User: What surface does this nanobody cover on its target, prokineticin 2 from Myotis?

Target: ACNDDFQCVGNTCCAVSIWIRGLRLCTPMGRAGDSCHPRSRKVPFFGRRMLHTCPCMPGLACSRAAVNRFVCLARK

Starting nanobody: QVQLQESGGGLVQAGGSLRLSCAASGNFLRHYGTGWYRQAPGKEREFVAGIINSGIYYADSVKGRFTISRDNAKNTVYLQMNSLKPEDTAVYYCAAYDLLTDEWYWGQGTQVTVSS

Folding the sequences together gives this model.
Amino acid sequence: ACNDDFQCVGNTCCAVSIWIRGLRLCTPMGRAGDSCHPRSRKVPFFGRRMLHTCPCMPGLACSRAAVNRFVCLARK
Amino acid sequence: QVQLQESGGGLVQAGGSLRLSCAASGNFLRHYGTGWYRQAPGKEREFVAGIINSGIYYADSVKGRFTISRDNAKNTVYLQMNSLKPEDTAVYYCAAYDLLTDEWYWGQGTQVTVSS
């Protein structure tokens, strides 16, 4: 469990668990092809994240793949 | 919207194994957080196992005994249940969570009964 990104190491961030209410977990940053959220703030975020996923790994961007779908892809 | 159909439930003796499947239609499971919940009679539904992106998560009560996996080509998520105990008896539900809209989608459930 975690409260903010500073409690998470490596390529992780402190995201809100979808599985268990009230829990935040150190969660892997998005790899190529992973689902992402376009409004996710970069690591480290100095506040409390309200999203369930982390930003994409360095070198990747969260790109629109369809009307309601965003994925981590290599920068163009 | 995604539709979910579970299969693979049944009656098994304690110590035995079952493999649950959840086939999805209408959208691709890789776009969702996907997983399994269960509900025993008289109890609240509880988290069992889930996948979101590269992350895999288990409830403490099943860790080491259950394994979740997803086959994107078959648009199916599985729950391999080993070393089953009578307290694992429940209706098991497949679930998908849309990370952009915050909407949950559920299957109808499959009964797992573990006899002592």

Model: It covers a hydrophobic patch around target Ile18, Trp19, Ile20 and Leu25, and a more polar area that includes Asp34, Ser35, His52, Thr53 and Arg69. Numbering is sequential along each chain. None of these binders has been made or assayed, so structures and binding effects alike are predictions.

User: What happens with G33R and N53G?

Model: The pair is predicted to impair binding severely. In the starting binder, CDR1 Gly33 grazes target Ile18 and Trp19, while CDR2 Asn53 rests against target Asp34 and hydrogen-bonds to the Ser35 backbone. The candidate has no reliable pose, so crowding by arginine and loss of that bond are only possible causes. The start remains the incumbent.

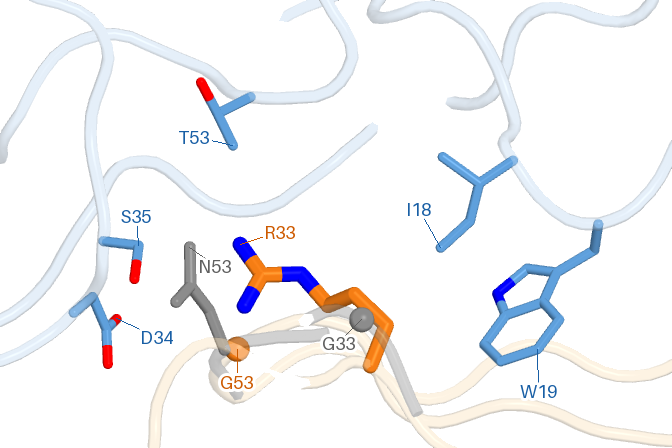
G33R and N53G, with old side chains in gray, new ones in orange, and target Ile18, Trp19, Asp34 and Ser35 in blue. Only one of the repeated predictions is pictured each time, with dashes for its possible hydrogen bonds; the text goes by what most predictions agree on, which may be fewer bonds.

User: And S54T with Y57L?

Model: Predicted binding is essentially unchanged, so neither CDR2 mutation is kept. Leucine meets target Trp19 and Leu25 as tyrosine does, suggesting that the ring is dispensable. Threonine gives up only serine's faint contacts with target Pro28, Arg31 and Asp34.

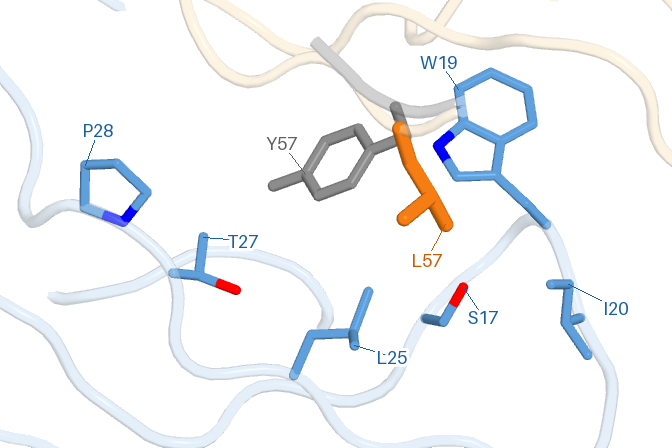
Y57L beside target Trp19, Ile20 and Leu25.

User: How about R30N, G50L and S54T?

Model: This candidate comes out far behind in the prediction and cannot be placed with confidence. The original binder residues only brush the target, with Arg30 near its Ser35 and Gly50 near its Trp19. Leucine may not fit beside that tryptophan, but these mutations are not separated here.

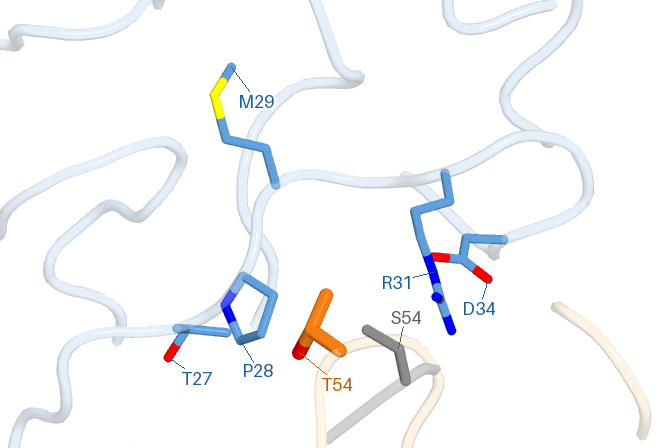
S54T laid onto the earlier design's pose, near target Pro28, Arg31 and Asp34.

User: What do H31Q, Y57M and Y97H do?

Model: They leave the prediction about level, and the incumbent stays. Binder Gln31 still touches target Arg69 but loses the hydrogen bond, and CDR3 His97 keeps target Ile18 but releases His52. Possibly in compensation, methionine also reaches target Ile20, and binder Ser54 bonds to target Arg31.

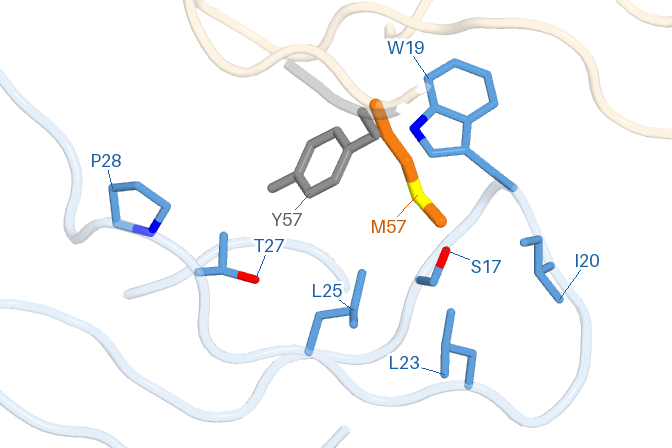
Y57M among target Trp19, Ile20 and Leu25.

User: And N53A with Y57W?

Model: Together they are predicted to impair binding. Alanine stays against target Asp34 but cannot make asparagine's bond to the Ser35 backbone, and binder His31 loses its bond to target Arg69. Tryptophan extends to target Thr27, apparently too little to offset those losses.

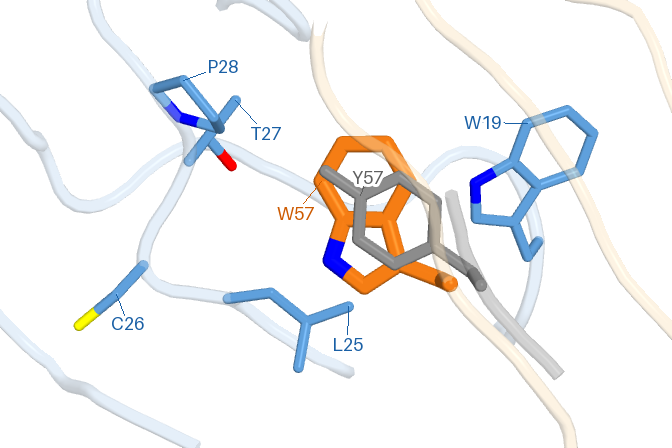
Y57W with target Trp19, Leu25 and Thr27.

User: What about R30G and G33L?

Model: The prediction puts them far behind, with no dependable pose. Binder Arg30 has little contact to lose, whereas Gly33 lies close to target Ile18 and Trp19. Excess bulk there is a plausible cause, though not an isolated one.

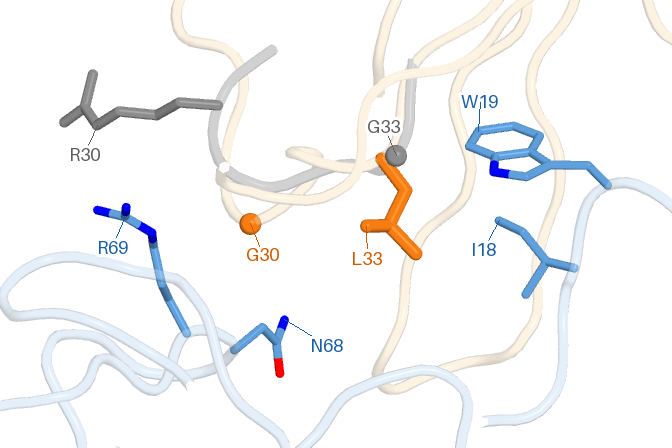
G33L and R30G with target Ile18, Trp19, Asn68 and Arg69.

User: How do H31W and Y97F fare?

Model: They are predicted to improve binding, and this candidate becomes the incumbent. In CDR1, tryptophan trades histidine's hydrogen bond to target Arg69 for broader contact across Ser35, Arg69 and Val71, which suits a large flat ring. Phenylalanine keeps target Ile18 and His52 covered without tyrosine's hydrogen bond. Binder Arg30 also gains a bond to the backbone of target Gly33.

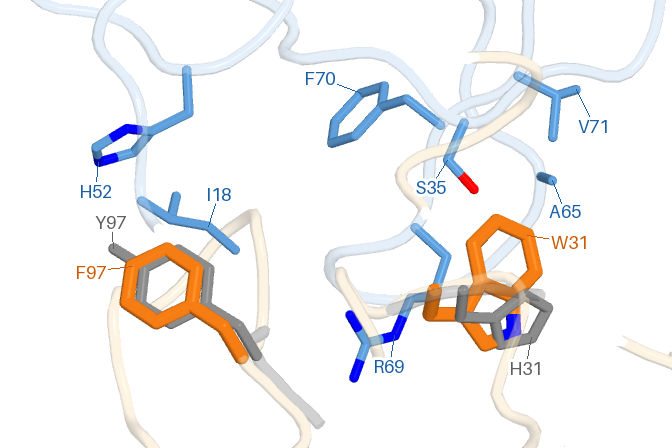
H31W and Y97F with target Ile18, Ser35, His52, Arg69 and Val71.

User: From there, what about G35P and F97W?

Model: That candidate falls far behind in the prediction and lacks a trustworthy pose. Binder Gly35 sits at the edge of target Trp19, and binder Phe97 lies against target Ile18 and His52. Proline could distort the backbone, or tryptophan could be too large.

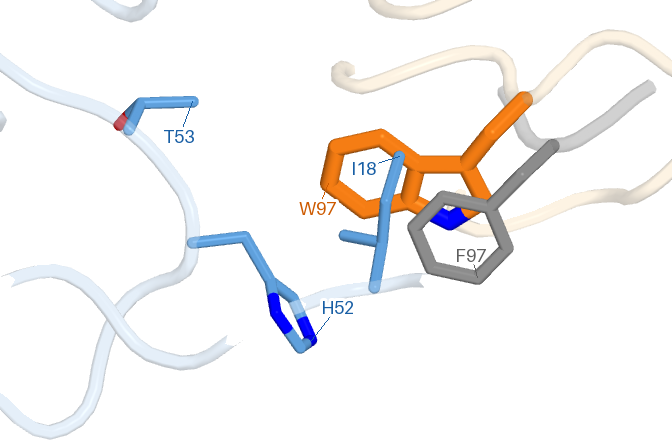
F97W near target Ile18, His52 and Thr53.

User: And N27Y with N53Q?

Model: Predicted binding hardly moves, and neither is adopted. Tyrosine turns a glancing CDR1 contact with target Arg69 into a fuller one. Glutamine preserves the bond to the target Ser35 backbone and adds target Thr53, so either amide seems to serve. The backbone of binder Arg30, however, loses its bond to target Ser35.

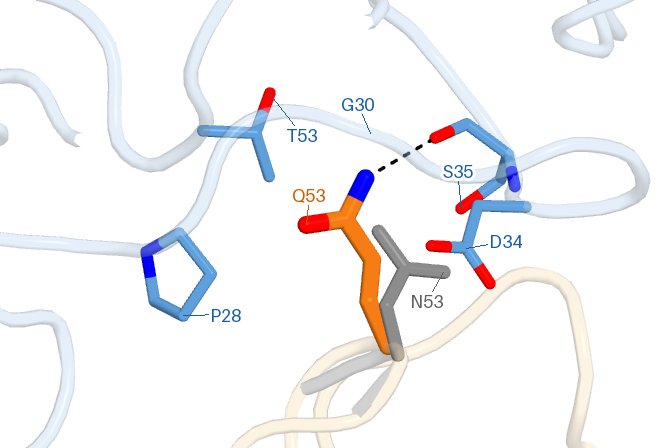
N53Q with target Asp34, Ser35 and Thr53.

User: What follows from R30G and F97R?

Model: They come out behind in the prediction. Glycine removes the bond from binder Arg30 to target Gly33. The new arginine bonds to the backbone of target Ile18 but leaves His52, which bonds to binder Asp102 instead. Binder Trp104 loses target Ile18 and Trp19, perhaps because a charged neighbor unsettles that hydrophobic cluster.

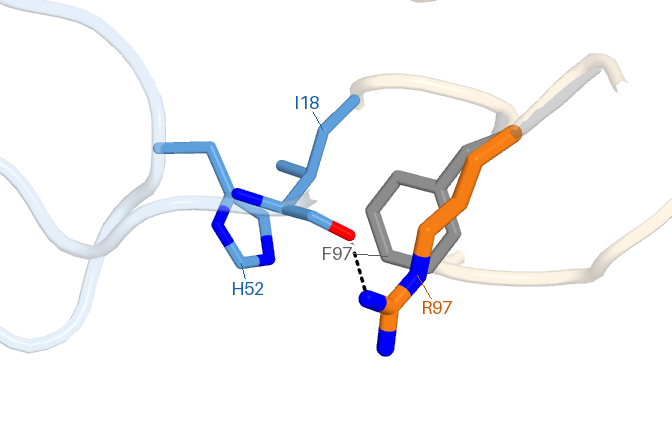
F97R beside target Ile18 and His52.

User: How about G35F and G50I?

Model: These are predicted to impair binding greatly, and no convincing pose emerges. Both binder glycines skim target Trp19. Having no side chains, they probably leave space that its ring needs.

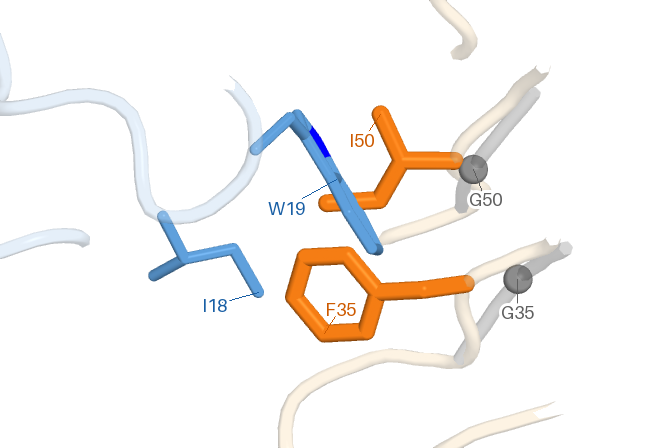
G35F and G50I laid onto the earlier design's pose, with target Ile18 and Trp19.

User: What does F97Y do alone?

Model: It makes no real difference to the prediction, so phenylalanine stays. Both rings lie against target Ile18 and His52, and the restored hydrogen bond to His52 brings no evident benefit. This points to H31W as the source of the earlier gain.

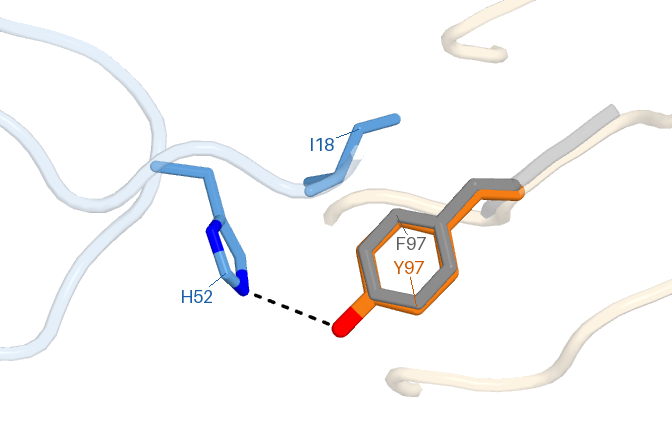
F97Y with target Ile18 and His52.

User: And L99I?

Model: It comes out ahead in the prediction and is carried forward. Leucine at this CDR3 position meets only target Thr53, while isoleucine also reaches Ser35 and Cys36. Branching nearer the backbone seems to fit this surface more closely. Meanwhile, binder Leu100 regains target Asn68, and binder Trp31 lets go of target Ser35.

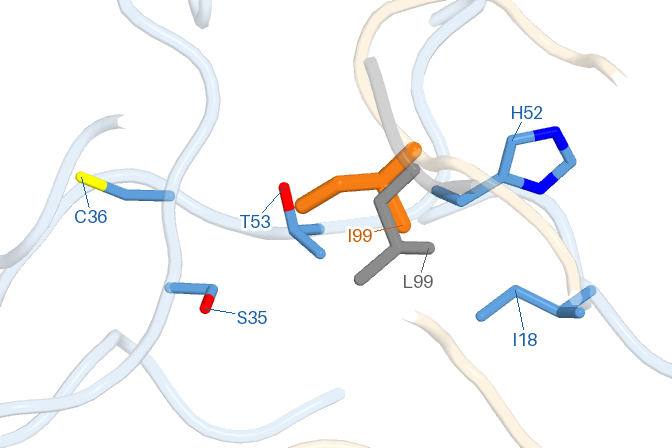
L99I with target Ser35, Cys36 and Thr53.

User: What about G33A, G55A and L100I?

Model: The trio is predicted to improve binding, and all three join the incumbent. Binder Ala33 settles against target Ile18 and Trp19, which glycine only grazes. Binder position 55 has no persistent contact either way, and binder Ile100 keeps target His37, Asn68 and Phe70 while losing Pro38. A methyl may fill a gap too small for leucine or arginine, but no single mutation can be credited.

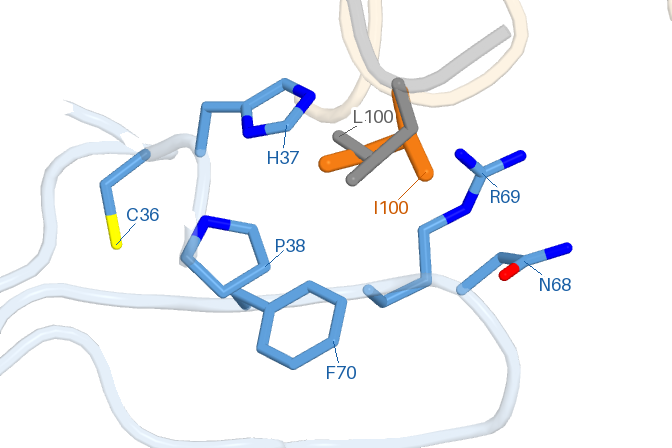
L100I among target His37, Pro38, Asn68 and Phe70.

User: How does G50L fare alone?

Model: It lands far behind in the prediction. Unlike glycine, this CDR2 leucine presses against target Ile18 and Trp19, but binder Ala33 loses its hold on both. The added bulk probably wedges the target loop out of place.

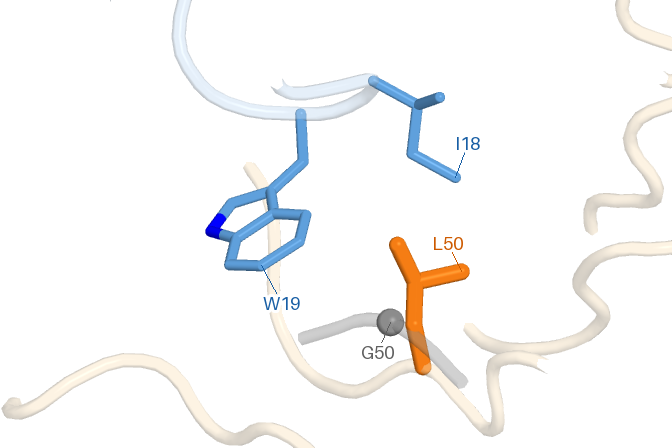
G50L beside target Ile18 and Trp19.

User: And N27A with I51R?

Model: The prediction is about even, and the incumbent stands. Alanine drops a marginal contact with target Arg69, and binder position 51 scarcely reaches target Trp19 with either side chain.

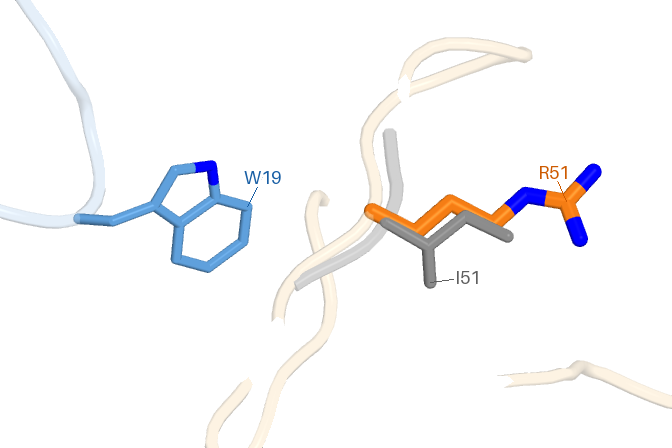
I51R near target Trp19.

User: Which design is best overall?

Model: The one carrying H31W, G33A, G55A, Y97F, L99I and L100I. It comes out far ahead of the start in the prediction, with a confidently modelled interface.

Its sequence: QVQLQESGGGLVQAGGSLRLSCAASGNFLRWYATGWYRQAPGKEREFVAGIINSAIYYADSVKGRFTISRDNAKNTVYLQMNSLKPEDTAVYYCAAFDIITDEWYWGQGTQVTVSS

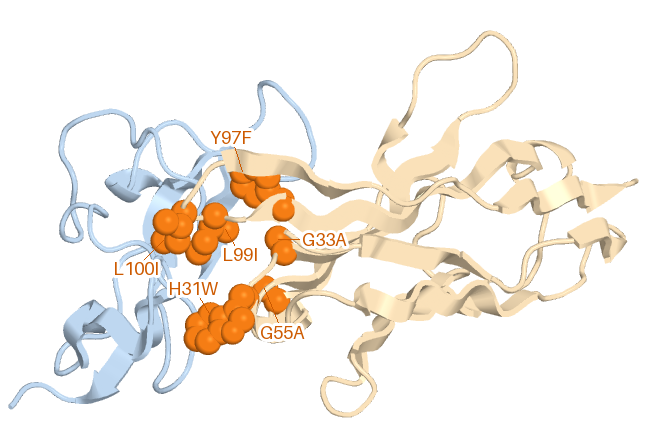
The final complex, with the target in pale blue, the binder in pale orange, and side chains that differ from the start as orange spheres.

User: So what does this target want from a binder?

Model: The predictions favor a hydrophobic cradle for target Ile18 and Trp19, built from binder Tyr37, Phe47, Ile52, Tyr57, Phe97 and Trp104. Phenylalanine and tyrosine both suit position 97, and 57 appears to accept leucine or methionine. The cradle's floor should stay small, with alanine at 33 and glycine at 50 and probably 35.

Elsewhere they favor a broad aromatic at binder 31 against target Arg69 and Val71, an amide at binder 53 for the target Ser35 backbone, and branched aliphatic residues at binder 99 and 100, especially isoleucine at 99. In the final model, binder Arg30 also bonds to target Gly33 and Ser35, and binder Asp98 forms a salt bridge with target Arg69.

Candidates that remove the amide at binder 53 or put arginine or tryptophan at 97 fall behind, though always alongside another mutation. The predictions argue most clearly against bulk that crowds target Trp19.